Q: The target is the molybdopterin synthase sulfur carrier subunit from Alphaproteobacteria.

Target sequence: MKIKLEFFGPVRDRIGDYPATLTLDACPQTLDALVATLAGQLENGGVLLDPHLRIAINDQLVTRQQTLTLGEGAHIAVLSPFSGG

Starting nanobody: QVQLQESGGGLVQAGGSLRLSCAASERITSDDDFGWYRQAPGKEREFVATIPRGDRTYYADSVKGRFTISRDNAKNTVYLQMNSLKPEDTAVYYCAALLKLRGRKSDYWGQGTQVTVSS

A: All structures and binding effects here are computed predictions, not measurements.

Q: Numbering each chain sequentially, binder Tyr58 in CDR2 rests against target Phe8, Ala56, Asp59, Ala77 and Leu79, while Lys105 in CDR3 lies near target Arg12. Is Y58F+K105T a stronger binder?

A: No, it is predicted to bind about as well. Phe58 keeps the same neighbours, suggesting the hydroxyl is dispensable. Thr105 removes a like-charge pairing and grazes target Asp13, without evident benefit. The start remains the running best.

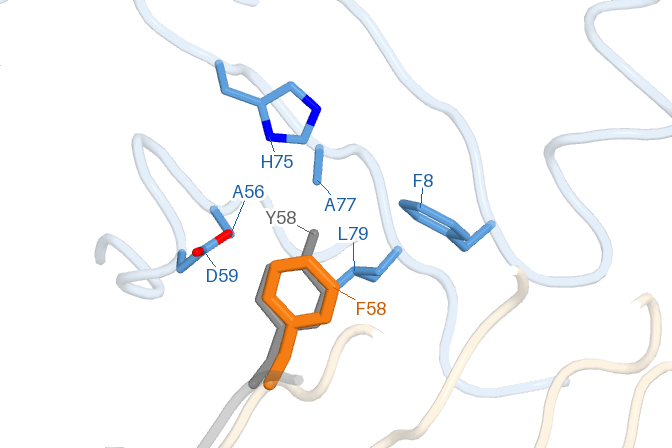
Y58F beside target Phe8, Ala56 and Leu79, with the old side chain gray, the new one orange and target residues blue. In every panel, a dashed line is a polar contact in that particular model; some don't hold up in repeat predictions, and the text doesn't count them.

Q: Binder Asp33 in CDR1 touches target Phe82 and hydrogen-bonds to the target's Gly9 backbone. Does D33E+Y58F+K105I affect binding?

A: It doesn't appear to in the model. Glu33 forms a salt bridge with target Arg54, Ile105 meets target Pro10, and Phe58 keeps its contacts. The Gly9 bond goes and other contacts shift, so gains and losses may cancel.

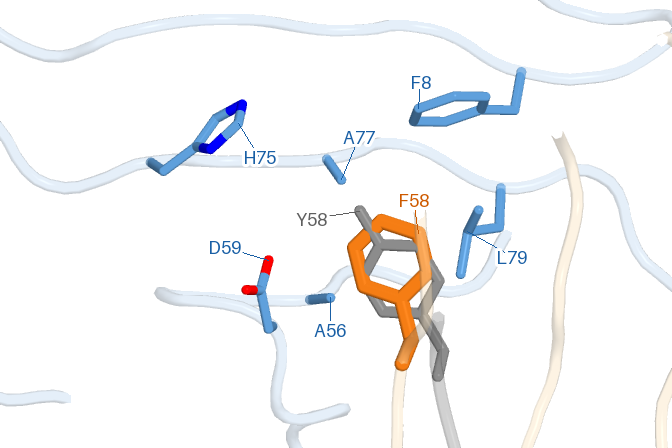
Y58F among target Phe8, Asp59 and Ala77.

Q: Binder Leu98 in CDR3 lies against target Gly9, Pro10 and Phe82. Summarise the consequence of Y58N+L98Y.

A: Reduced predicted binding, with no reliable pose. Asparagine may be too small and polar to replace the ring at 58, or tyrosine may fit poorly at 98.

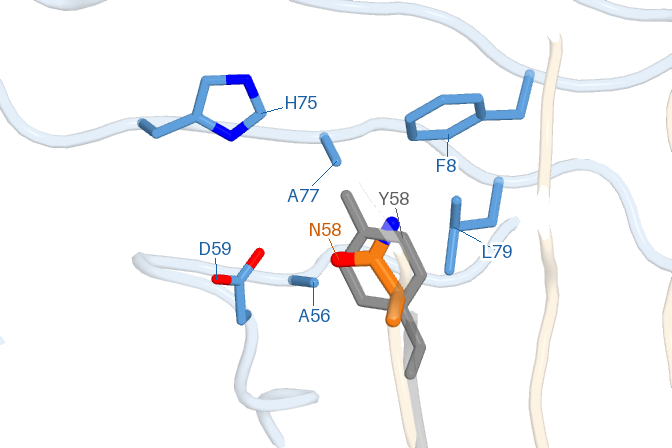
Y58N with target Phe8, Ala56 and Leu79.

Q: Binder Arg56 forms salt bridges with target Glu6 and Asp59. Binder Ala97 grazes target Phe82, and binder Asp107 touches that ring and hydrogen-bonds to target Ser83. Would dropping R56N+A97I+D107G mean missing a better binder?

A: No, predicted binding declines. The pose is uncertain, but removing charged partners at both 56 and 107 is a plausible cause.

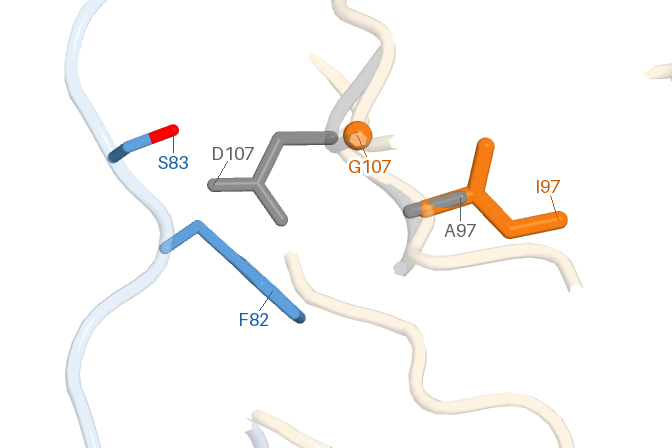
D107G and A97I, overlaid on the earlier pose, near target Phe82 and Ser83.

Q: Does D33E alone, at the contact with target Gly9 and Phe82, help or harm?

A: Neither, really, by prediction. Glu33 keeps both contacts and reaches target Phe8, while binder Arg53 stops packing against target Arg12. Either acid seems acceptable.

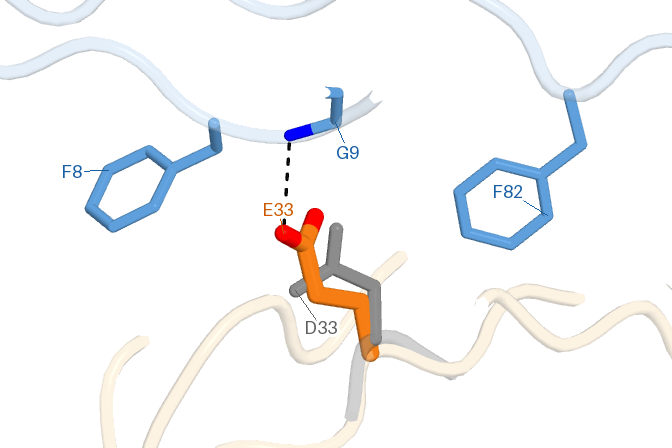
D33E beside target Phe8, Gly9 and Phe82.

Q: What's the verdict on Y58R+A97M, replacing the ring by target Phe8 and the alanine by target Phe82?

A: Unfavourable, with weaker predicted binding and no dependable structure. Arginine may suit the largely nonpolar patch poorly, though methionine could share the blame.

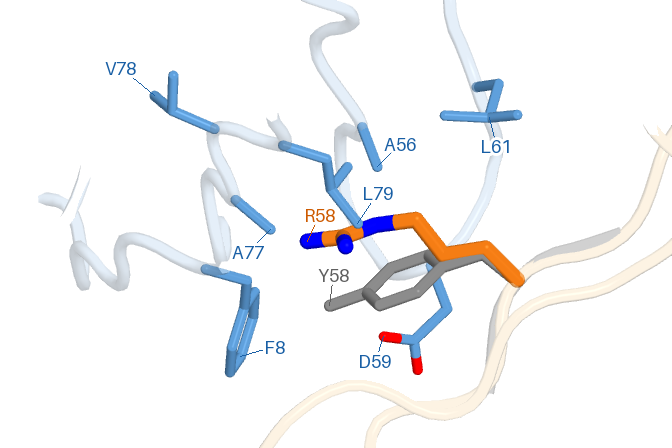
Y58R, overlaid on the earlier pose, near target Phe8, Asp59 and Leu79.

Q: Is A97F, enlarging that same alanine near target Phe82, a stronger binder?

A: No, it is predicted to be weaker. Extra bulk may disturb the base of CDR3 in this sequence, but there are no trustworthy contacts to explain it.

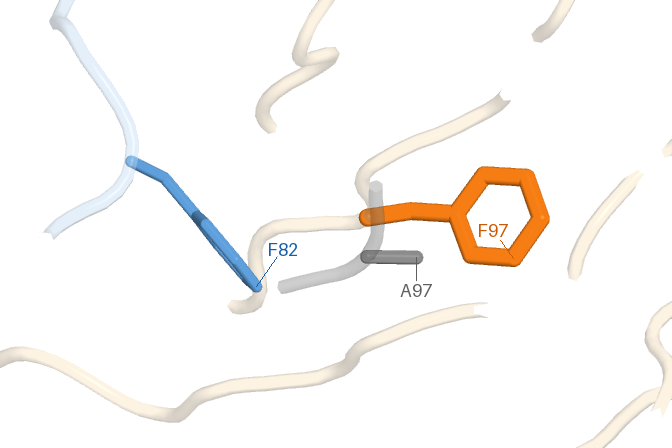
A97F beside target Phe82.

Q: Binder Thr50 brushes target Leu79 and Phe82. Does D33Y+T50K+R56N, which also replaces the partners of target Gly9, Glu6 and Asp59, affect binding?

A: It seems to: modelled binding weakens, and the placement is unclear. Lost salt bridges or crowding around target Phe82 could be responsible.

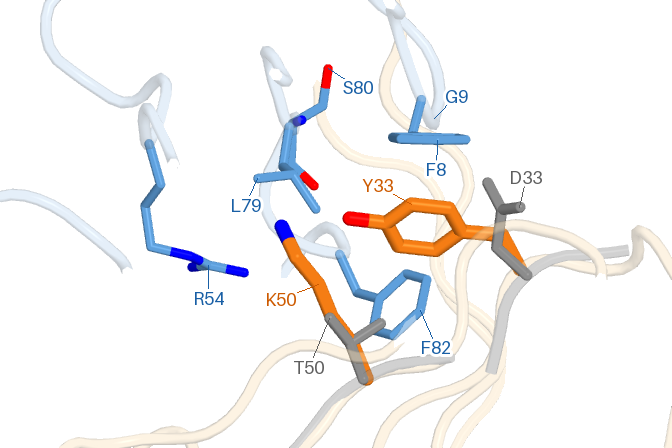
D33Y and T50K, overlaid on the earlier pose, near target Gly9, Leu79 and Phe82.

Q: Binder Gly35 just reaches target Phe82, and binder Arg53 lies against target Phe8 and the like-charged Arg12. Summarise the effect of G35F+R53E.

A: Reduced computed binding, without a settled pose. Glutamate should relieve the repulsion, so a ring in glycine's tight space is a suspect, but neither mutation is isolated.

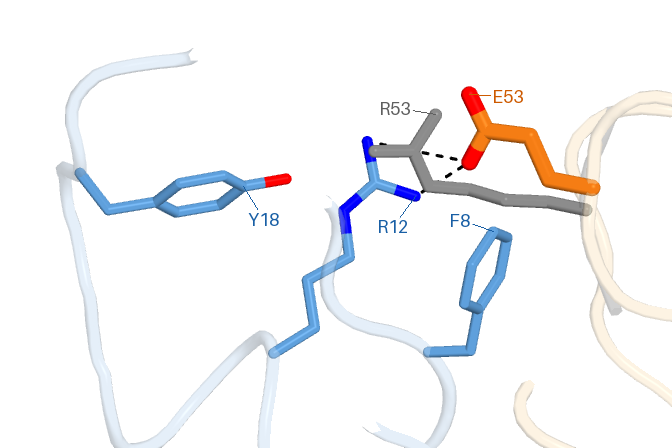
R53E with target Phe8, Arg12 and Tyr18.

Q: T50Y+Y58M+D107Y changes two neighbours of target Leu79 and a hydrogen-bond partner of target Ser83. Would skipping it mean missing a better binder?

A: No, binding is expected to decline. With the arrangement unresolved, losing the ring at 58 and the acid at 107 are only possible reasons.

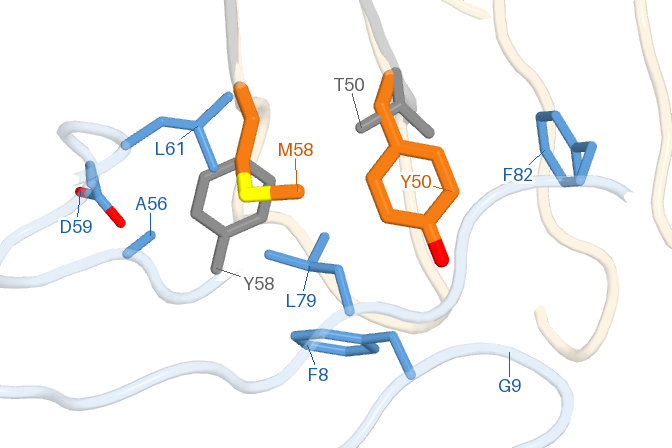
Y58M and T50Y, overlaid on the earlier pose, near target Phe8, Leu79 and Phe82.

Q: A97F+L98R changes the CDR3 pair by target Gly9, Pro10 and Phe82. Plainly, does it help or harm?

A: It helps predicted binding, and this mutant becomes the running best. Arg98 keeps contact with target Pro10 and Phe82 and hydrogen-bonds to the backbone of target Ser80 and Pro81. Phe97 only skims Phe82, and binder Asp33 loses its Gly9 bond. Since A97F alone fares worse, the gain probably comes from arginine donating hydrogen bonds to backbone carbonyls, although the two mutations may cooperate.

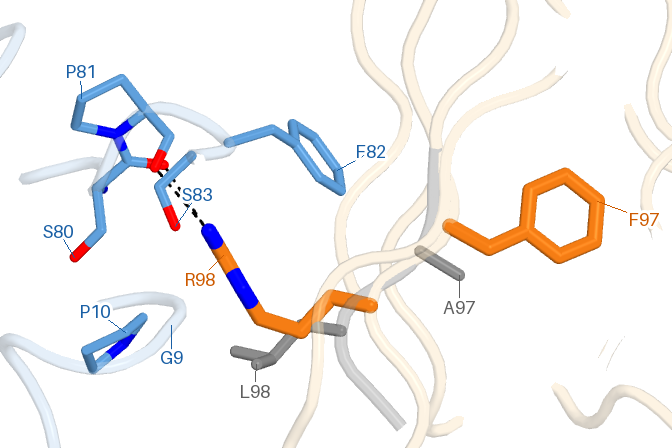
L98R and A97F with target Pro10, Ser80, Pro81 and Phe82.

Q: Binder Gly35 and Tyr59 lightly touch target Phe82 and Leu61, respectively. What's the verdict on adding G35R+Y59F?

A: Unfavourable, with far weaker predicted binding and no credible pose. Both mutants with bulk at 35 suffer, hinting that glycine leaves room for target Phe82, though each carries a second mutation.

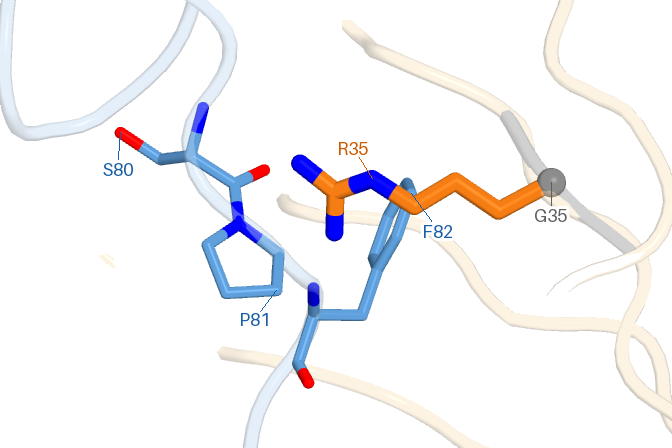
G35R, overlaid on the earlier pose, near target Ser80, Pro81 and Phe82.

Q: Binder Arg98 holds the backbone of target Ser80 and Pro81. Is the R98F mutant a stronger binder?

A: No, it is predicted to be much weaker. Its contacts are uncertain, but a phenyl ring cannot donate those hydrogen bonds, which likely matters.

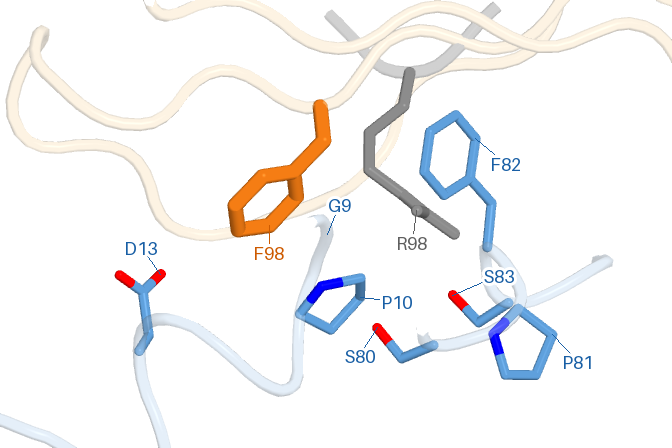
R98F beside target Pro10, Ser80 and Pro81.

Q: Does R98I, at that same backbone contact, affect binding?

A: It seems to: computed binding weakens greatly, leaving no clear pose. Neither aromatic nor branched hydrocarbon substitutes for arginine, suggesting its polar tip supplies something packing cannot.

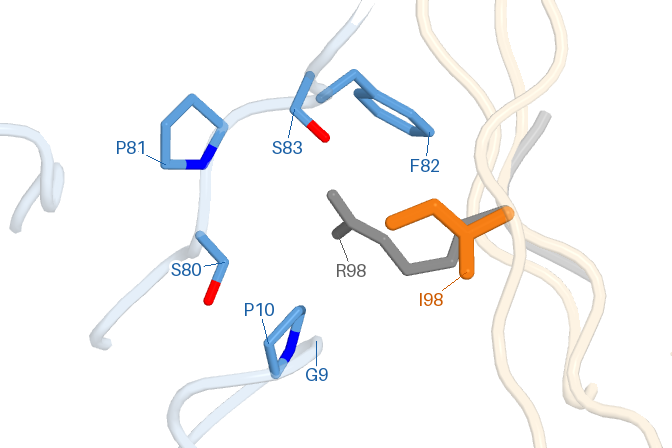
R98I, overlaid on the earlier pose, near target Pro10, Pro81 and Phe82.

Q: Summarise the consequence of Y59W, where the binder's tyrosine only brushes target Leu61.

A: Reduced predicted binding, with an unreliable geometry. So light a contact doesn't explain the loss; the larger ring might disturb CDR2.

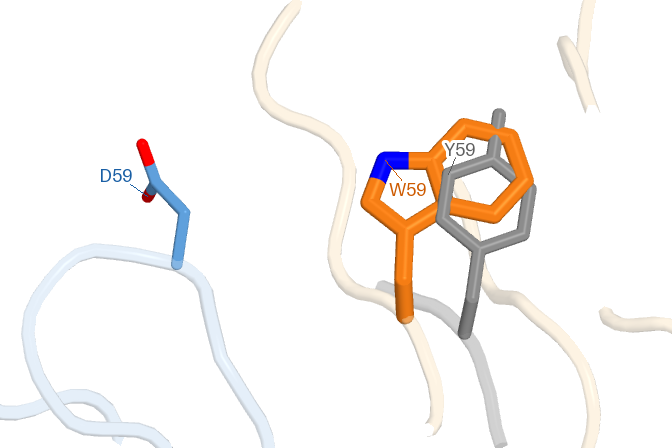
Y59W near target Asp59.

Q: Binder Pro52 in CDR2 sits against target Phe8. Would dropping P52V mean missing a better binder?

A: Yes, keep it; predicted binding improves, and it joins the running best. Val52 still meets Phe8, while binder Arg53 gains a salt bridge with target Glu6 and binder Arg56 loses its packing against target His75. Replacing proline may let the loop adjust while preserving a nonpolar contact.

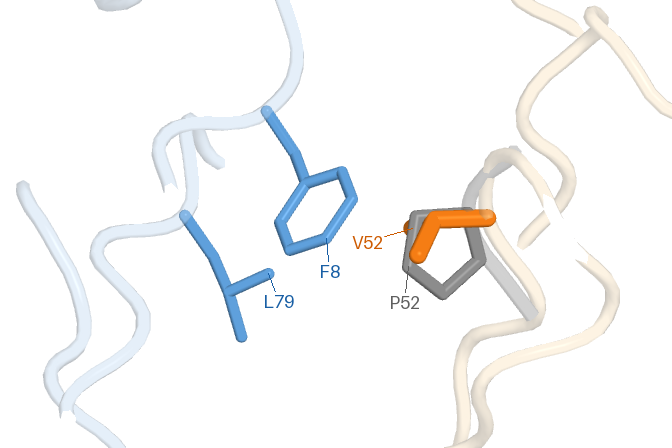
P52V with target Phe8 and Leu79.

Q: Binder Asp33 now touches target Phe82, binder Arg53 meets target Glu6 and Phe8, and binder Lys105 bonds to the target's Gly9 backbone and Asp13. Does D33E+R53W+K105N help or harm?

A: It helps in the prediction, and all three enter the running best. Trp53 lies against target Phe8, giving up the Glu6 salt bridge. Asn105 touches target Pro10 and hydrogen-bonds to target Asp13, which gains a salt bridge with binder Lys100. Glu33 makes only glancing contacts. Aromatic packing and the rearranged polar contacts may explain the gain, but no single mutation can be credited.

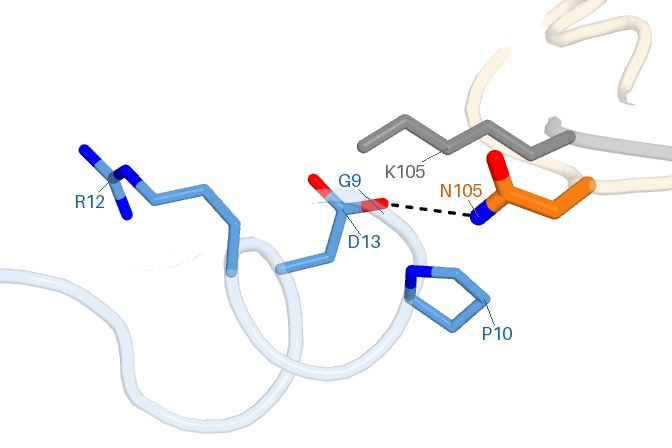
K105N among target Gly9, Pro10, Arg12 and Asp13.

Q: Which design ranks highest overall?

A: The one carrying D33E+P52V+R53W+A97F+L98R+K105N. Its predicted binding is far better than the start's, with moderate confidence in the modelled interface.

Its sequence: QVQLQESGGGLVQAGGSLRLSCAASERITSDDEFGWYRQAPGKEREFVATIVWGDRTYYADSVKGRFTISRDNAKNTVYLQMNSLKPEDTAVYYCAFRLKLRGRNSDYWGQGTQVTVSS

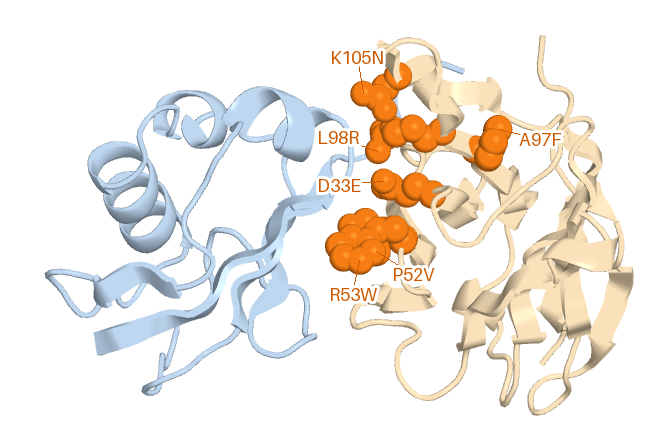
The final complex, with the target pale blue, the binder pale orange and side chains that differ from the start as orange spheres.

Q: What does this target want from a binder?

A: The predictions favour enclosing target Phe82 with binder Tyr37, Ala96, Arg98, Asp107 and Trp109, while hydrogen-bonding to the backbone of the target's tail. Arginine at 98 has the clearest support.

Around target Phe8, they favour an aromatic ring at binder 58, either tyrosine or phenylalanine, and valine over proline at 52. The best design also places Trp53 there, pairs Arg56 with target Glu6 and Asp59, and offers Lys100 and Asn105 to target Asp13, though none of these is tested alone.

They disfavour phenylalanine or isoleucine at binder 98, tryptophan at 59, and Phe97 without Arg98. Less certainly, because the evidence comes from combined mutations, they argue against bulk at 35 or 50, losing the ring at 58, and replacing Arg56 or Asp107.